Researcher: The target is HPr, the phosphocarrier protein of the sugar phosphotransferase system, from Lachnospiraceae: MSELSIMIPNREAVSDFVELTSRLPFDVDLVQGSKIVDAKSILGIIYMGLGKVLSLKFRTENLADVQTSLKDFIVE

The starting design is a 77-residue minibinder: GPMSFEEAREKFLESEEAFLEYMDELREFVSNVLEEIAKLRGKPYIFKAKDGPSPLEILRREMEELQREYEEAKANQ

A model of the two together, with the target as the first chain:
Amino acid sequence: MSELSIMIPNREAVSDFVELTSRLPFDVDLVQGSKIVDAKSILGIIYMGLGKVLSLKFRTENLADVQTSLKDFIVE
Amino acid sequence: GPMSFEEAREKFLESEEAFLEYMDELREFVSNVLEEIAKLRGKPYIFKAKDGPSPLEILRREMEELQREYEEAKANQ
Repeated sequence: MSELSIMIPNREAVSDFVELTSRLPFDVDLVQGSKIVDAKSILGIIYMGLGKVLSLKFRTENLADVQTSLKDFIVE
Repeated sequence: GPMSFEEAREKFLESEEAFLEYMDELREFVSNVLEEIAKLRGKPYIFKAKDGPSPLEILRREMEELQREYEEAKANQ
């Protein structure tokens, strides 16, 4: 199981984030505390909230490709 | 009074700009619907990503699924 810390900074970034996660050929979840949503779901992203650090959880053999694709959203 | 799904679609799905401008109100609407579904079902709603040709169309389809789940929860009461 791979995990990245990410942040969707503002309203304008939501569409870009969803386009990127929707292209991933595997399940990807956003997690914060007890909340878990599909990272490909626009309503789920809105529910999780913007401007705060979230965990992105997924399984892949190519972590570097995901990091490159989502680089603008990765924090630290 | 509480916002209906029809009112939500008219307000939030008019355009991408409307969706972005009213995002906090959309989040509140969604949170209220989720709370109601959880009360009616005794368990939380799980978001289902939808496919679509644009972010606005995806959002429309996700709203339709949420409404369907809400109406089913009420009908099983």

How does it sit?

Modeller: Its second helix lies against target Arg11, Val14, Ile46 and Tyr47. The following loop puts binder Phe47 against target Val37, Leu43, Gly44 and Tyr47, and the third helix covers target Ser41, Ile42 and Leu43. All structures and binding effects here are computed judgments of the interface, not measurements. Each candidate is compared with the reference, the best design so far.

Researcher: Does Arg27 to Asp, in the second helix, improve the fit?

Modeller: No, predicted binding is about unchanged. Asp avoids the like charges of target Lys35 and Lys52, and binder Asp24 gains a salt bridge to target Arg11. But arginine's hydrogen bond to the target Ile46 backbone goes, so the effects may cancel.

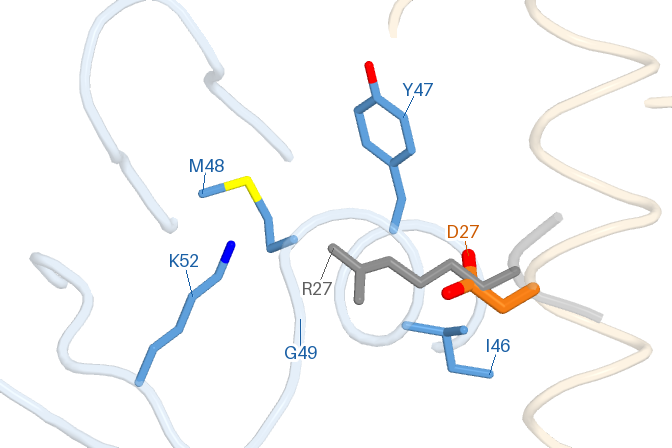
Arg27 to Asp, with the old side chain gray, the new one orange and target residues, including Ile46 and Lys52, blue. Only one of the repeated predictions is pictured each time, with dashes for its possible hydrogen bonds; the text follows the consensus of the predictions, so the two can differ.

Researcher: Would Leu20 to Ile, Ala49 to Ile and Glu62 to Trp together make binding worse or better?

Modeller: Far worse in the prediction, with no reliable placement of the binder. Glu62, in the third helix, hydrogen-bonds to target Ser41 and the backbone of Ile42 and Leu43. Losing that is a plausible cause, though the three mutations aren't separated.

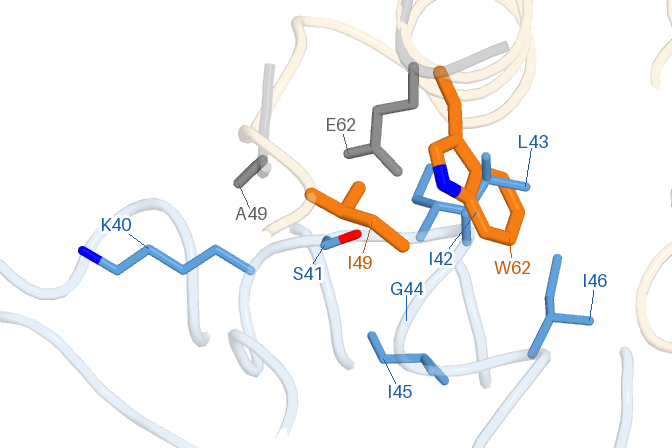
Glu62 to Trp and Ala49 to Ile, overlaid on the reference pose near target Lys40, Ser41, Ile42 and Leu43.

Researcher: I'm tempted to drop Glu62 to Phe alone. Would I miss a better binder?

Modeller: No, drop it; predicted binding falls steeply, again without a dependable pose. A carboxylate suits the exposed backbone amides where the target helix begins at Ile42, and a phenyl ring probably cannot stand in for it.

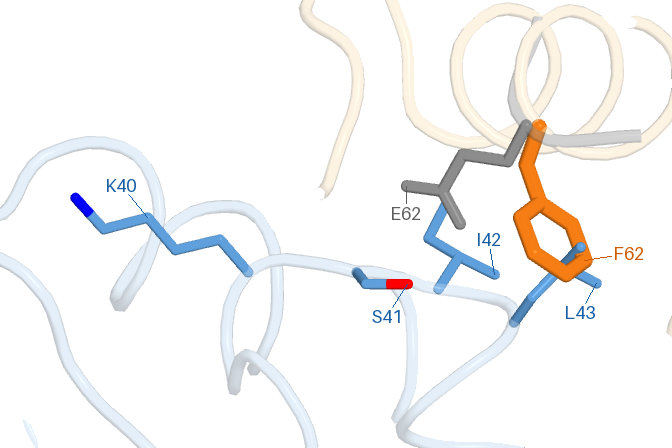
Glu62 to Phe, overlaid on the reference pose beside target Ser41, Ile42 and Leu43.

Researcher: Does Ile58 to Gln, in the third helix, bind less well than the reference?

Modeller: No, it is predicted to bind far better and becomes the reference. Isoleucine rests against target Ile42, whereas glutamine only grazes Ile42 and Val18. A polar residue may suit this edge, but the contacts don't explain so large a gain. Binder Asp24 pairs with target Arg11, as it does without net benefit in the Asp27 candidate.

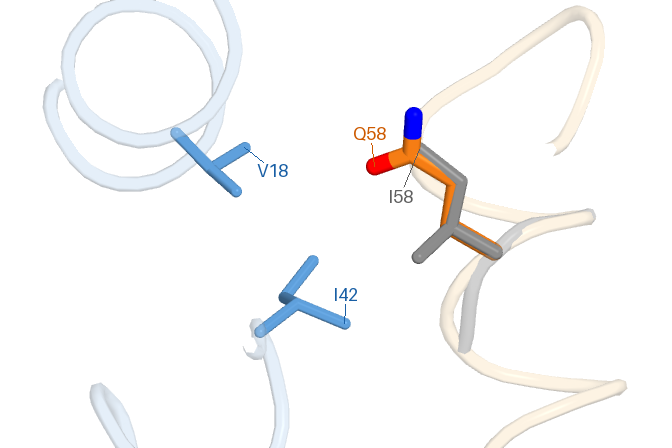
Ile58 to Gln beside target Val18 and Ile42.

Researcher: Does Met63 to Asp, further along that helix, disrupt association?

Modeller: Yes, modelled association is severely disrupted. Methionine lies against target Leu43, which aspartate hardly reaches. Replacing hydrophobic cover with a charge is probably costly there.

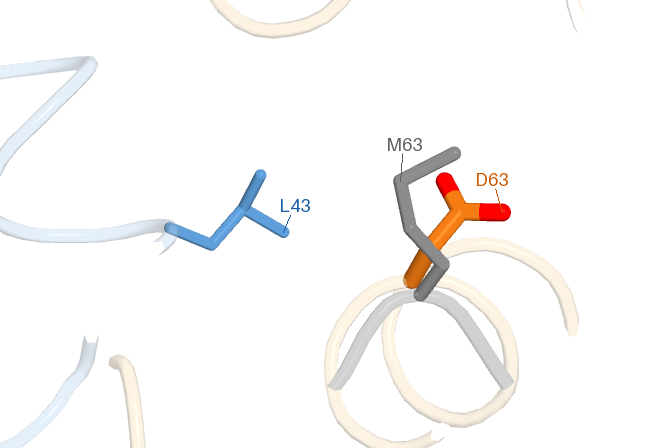
Met63 to Asp beside target Leu43.

Researcher: Does Leu26 to Phe, in the second helix, improve complementarity?

Modeller: No, expected binding stays about level. Leucine only brushes target Ile46, while the ring meets both Ile46 and Leu43. However, binder Met23 and Met63 lose their respective contacts with those residues, so packing seems merely redistributed.

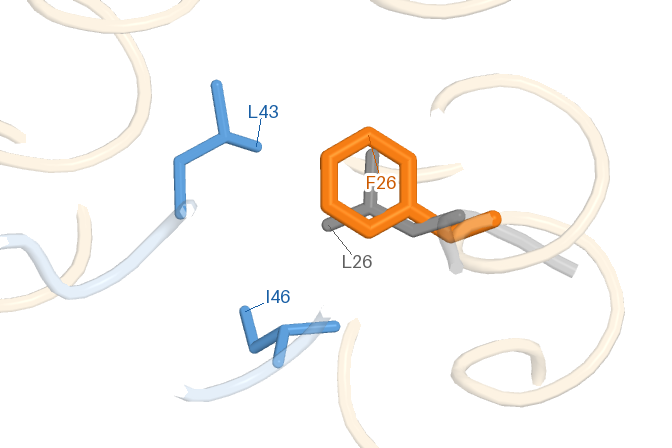
Leu26 to Phe beside target Leu43 and Ile46.

Researcher: Would Arg27 to Ile make the binder worse or better?

Modeller: Neither, by the prediction. Isoleucine still touches target Ile46 but gives up hydrogen bonds to the Ile46 and Tyr47 backbone. Relief from the target's nearby lysines may compensate.

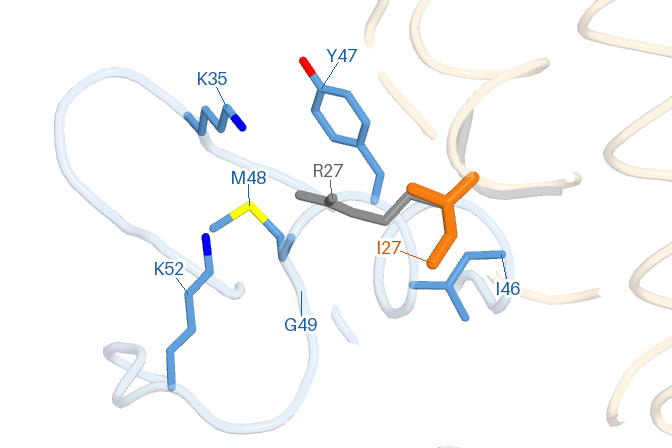
Arg27 to Ile near target Lys35, Ile46, Tyr47 and Lys52.

Researcher: If I skip the candidate with Leu34 to Trp, Gln58 to Trp and Glu62 to Ile, do I miss a better binder?

Modeller: No, computed binding declines sharply, and no trustworthy pose emerges. Isoleucine cannot make glutamate's hydrogen bonds around target Ser41, a likely cause, though either tryptophan could contribute.

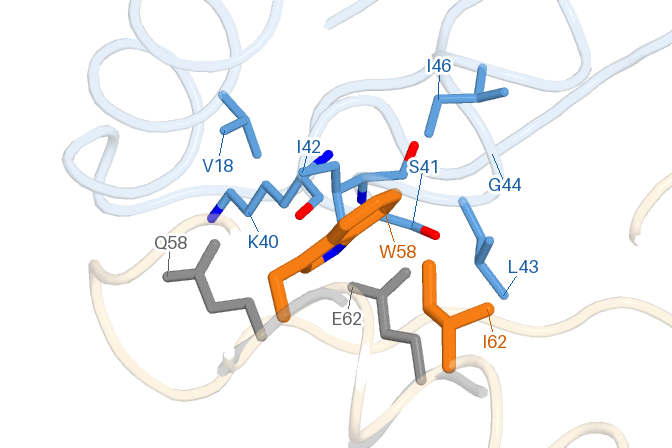
Glu62 to Ile and Gln58 to Trp, overlaid on the reference pose near target Val18, Ser41, Ile42 and Leu43.

Researcher: Does Leu20 to Lys, in the second helix, bind less well than the reference?

Modeller: No, it is predicted to bind better, and is carried forward with Gln58. Lysine stays against target Arg11 and also reaches Glu12, whose charge may suit it. Binder Met23, Leu26 and Pro55 gain packing against target Leu50, Ile46 and Val18, respectively. That apparently outweighs losing two links to Arg11: position 20's backbone hydrogen bond and Asp24's salt bridge.

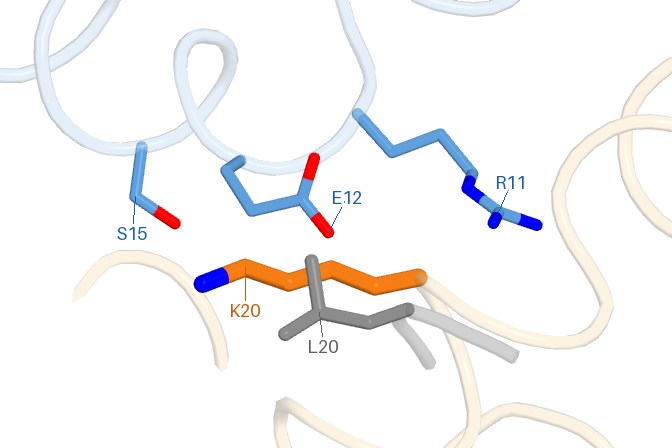
Leu20 to Lys beside target Arg11, Glu12 and Ser15.

Researcher: Does the neighbouring Phe19 to Trp disrupt association?

Modeller: Yes, predicted association suffers badly. Phenylalanine sits against target Ile42 and Ile46, whereas tryptophan only skims Arg11 and Ile46, and binder Met23 loses target Leu50. The larger ring seems to seat poorly in this candidate.

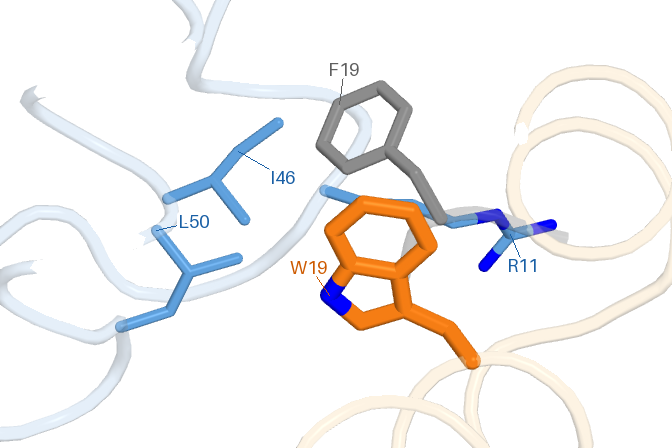
Phe19 to Trp near target Arg11, Ile46 and Leu50, with the old binder overlaid on the new pose.

Researcher: Does Leu34 to Ala, later in the second helix, improve the fit?

Modeller: No, modelled binding is essentially unchanged. Alanine gives up leucine's contact with target Tyr47, suggesting that this contact is dispensable.

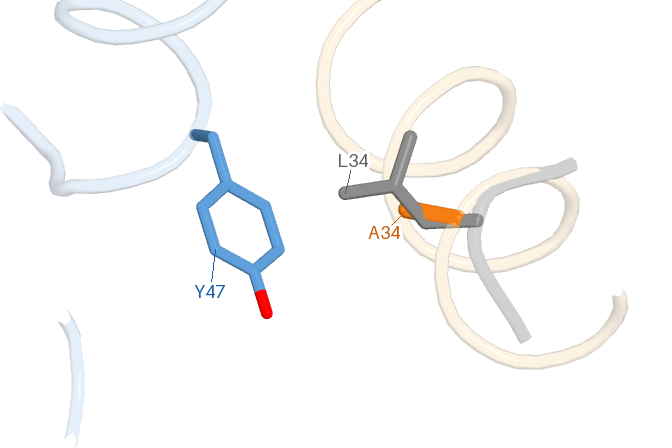
Leu34 to Ala beside target Tyr47.

Researcher: Would Glu21 to Asp, in the same helix, be worse or better?

Modeller: Neither, as computed. Glu21's backbone hydrogen bond to target Arg11 gives way to a marginal contact, so it probably contributes little.

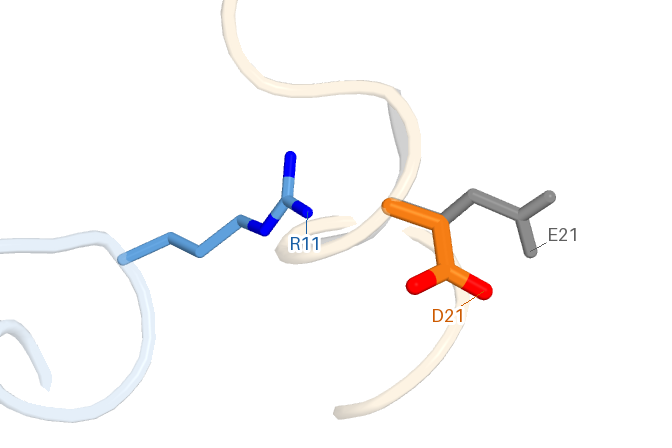
Glu21 to Asp beside target Arg11.

Researcher: Would dropping Val30 to Trp mean missing a better binder?

Modeller: No, predicted binding is far weaker. Valine, in the second helix, nestles against target Leu43. Tryptophan meets target Tyr47 instead, and binder Lys20 and Met23 lose their packing against target Arg11. Its bulk appears to shift the binder.

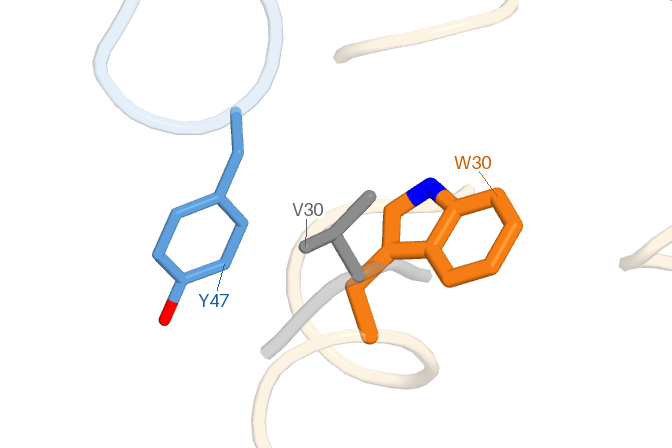
Val30 to Trp beside target Tyr47, with the old binder overlaid on the new pose.

Researcher: Does Leu66 to Arg, in the third helix, bind less well than the reference?

Modeller: Yes, much less well in the prediction. Leucine helps cover target Leu43, which arginine scarcely contacts. As at position 63, a charge seems a poor substitute for hydrophobic packing.

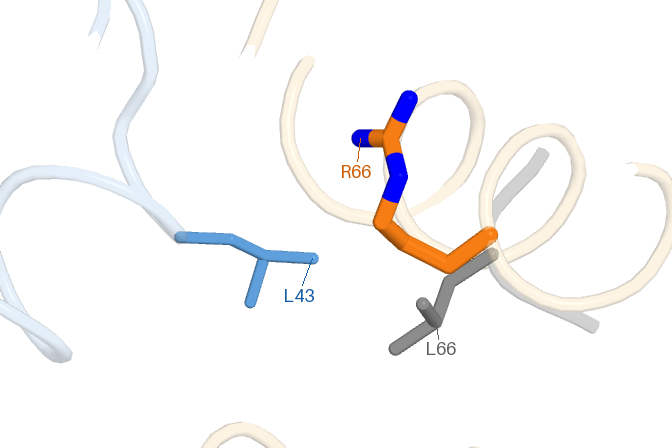
Leu66 to Arg beside target Leu43.

Researcher: Does Leu34 to Gln disrupt association?

Modeller: No, expected association is about the same. Glutamine lies against target Tyr47, as leucine does. Together with the alanine result, that suggests a tolerant position.

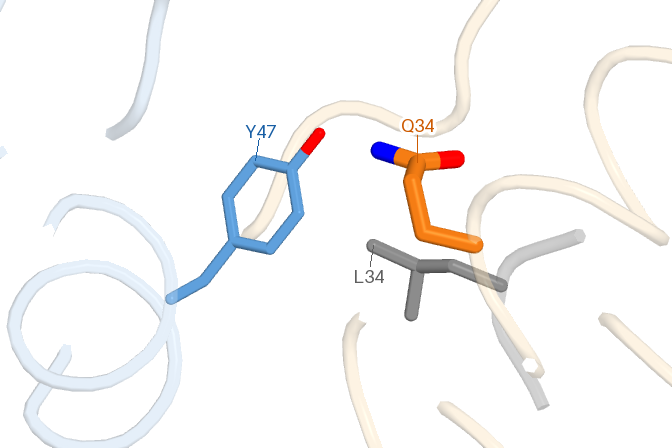
Leu34 to Gln beside target Tyr47.

Researcher: Does Phe19 to His improve complementarity?

Modeller: No, predicted binding worsens greatly. Histidine keeps no consistent contact with the target. The smaller, more polar ring probably cannot replace phenylalanine against target Ile42 and Ile46.

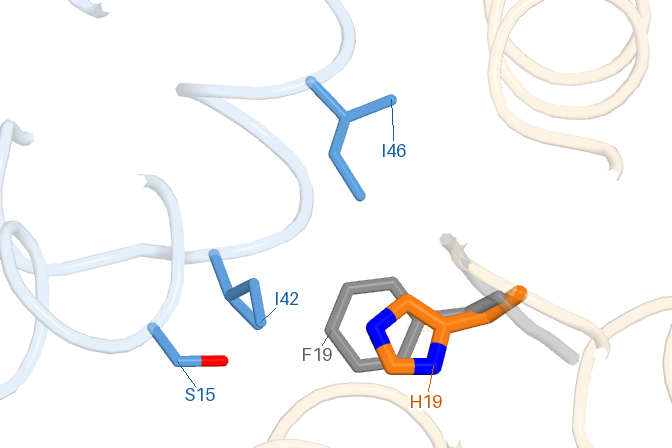
Phe19 to His near target Ser15, Ile42 and Ile46.

Researcher: Would Phe19 to Trp, Leu34 to Ala and Asp51 to Lys together be worse or better?

Modeller: Better, as predicted, and all three enter the reference. Trp19 here rests against target Val14 and Ile46, in place of phenylalanine's Ile42 and Ile46. Ala34 only grazes target Tyr47, and Lys51, in the loop, brushes target Ser22, whereas aspartate has no lasting contact. Alone, Trp19 is strongly unfavorable and Ala34 neutral, while Lys51 has no separate test. The gain belongs to the combination, and the contacts don't clearly explain it.

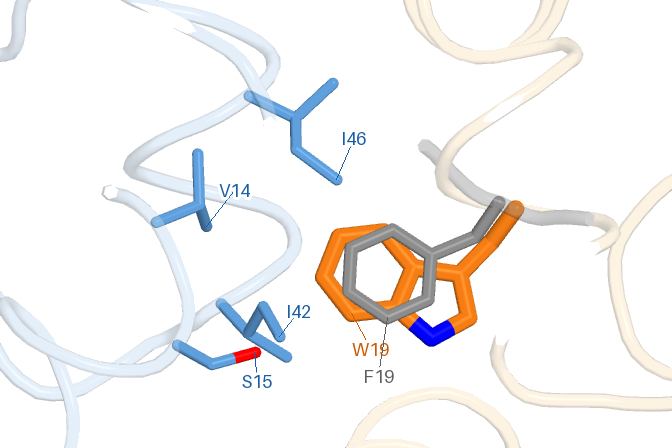
Phe19 to Trp near target Val14, Ser15, Ile42 and Ile46.

Researcher: I'm tempted to omit the candidate with Arg27 to Glu, Ala49 to Glu and Glu62 to Pro. Would I lose a better binder?

Modeller: No, computed binding drops heavily, and the binder has no settled placement. Proline removes Glu62's hydrogen bonds and may distort the helix. Glu49 could also be repelled by target Asp38, to which Ala49's backbone bonds. Each mutation's share is unresolved.

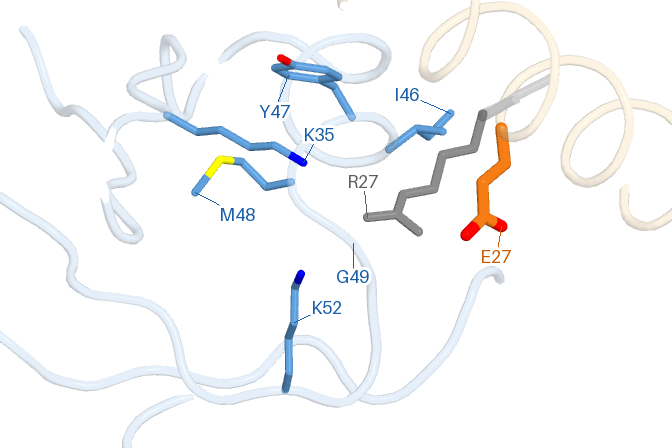
Arg27 to Glu near target Lys35, Ile46, Tyr47 and Lys52.

Researcher: Does the candidate with Met23 to Gly, Phe47 to Gly and Lys48 to Ala bind less well?

Modeller: Yes, it is predicted to bind less well. Gly23 gives up methionine's packing against target Arg11, Val14, Ile46 and Leu50. In the loop, Gly47 loses the ring's contacts and a backbone hydrogen bond with target Asp38, while position 48 is peripheral either way. Lost packing and added flexibility are plausible causes, but no mutation is isolated.

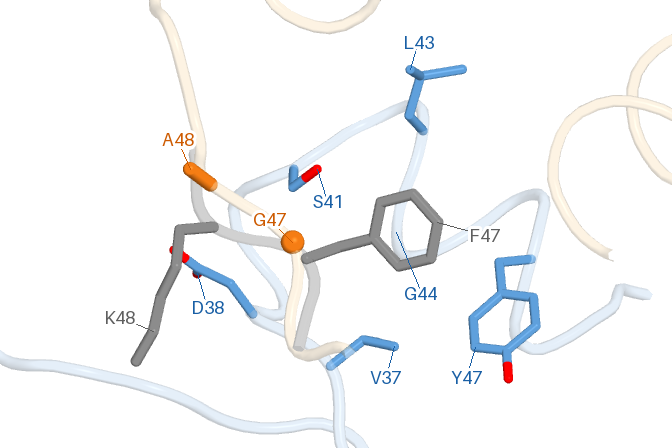
Phe47 to Gly and Lys48 to Ala near target Val37, Asp38, Leu43 and Tyr47.

Researcher: Which design is best overall?

Modeller: The one carrying Trp19, Lys20, Ala34, Lys51 and Gln58, which has a confidently modelled interface and is predicted to bind far better than the start: GPMSFEEAREKFLESEEAWKEYMDELREFVSNVAEEIAKLRGKPYIFKAKKGPSPLEQLRREMEELQREYEEAKANQ

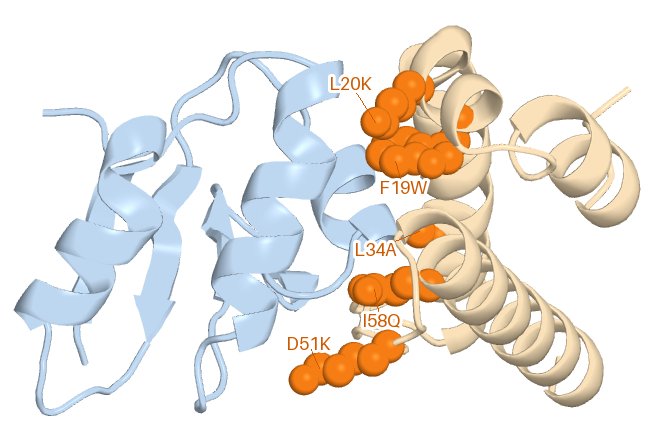
The final complex, with the target pale blue, the binder pale orange and side chains that differ from the start as orange spheres.

Researcher: What does this target want from a binder?

Modeller: The predictions favor glutamate at binder position 62, hydrogen-bonded to target Ser41 and the backbone of Ile42 and Leu43. Every candidate replacing it fares far worse, though only phenylalanine is tested alone. They also favor hydrophobic cover for target Leu43 from binder Val30, Met63 and Leu66, and a large aromatic at 19 against target Ile46: phenylalanine, or tryptophan in the combination with Ala34 and Lys51. Binder Met23 and Phe47 look worth keeping, on joint evidence only.

At the binder's edges, the predictions favor polar Gln58 and Lys20, while positions 21, 26, 27 and 34 tolerate the single mutations tried. They argue against charges in place of Met63 or Leu66, tryptophan's bulk at 30, histidine at 19 and giving up Glu62.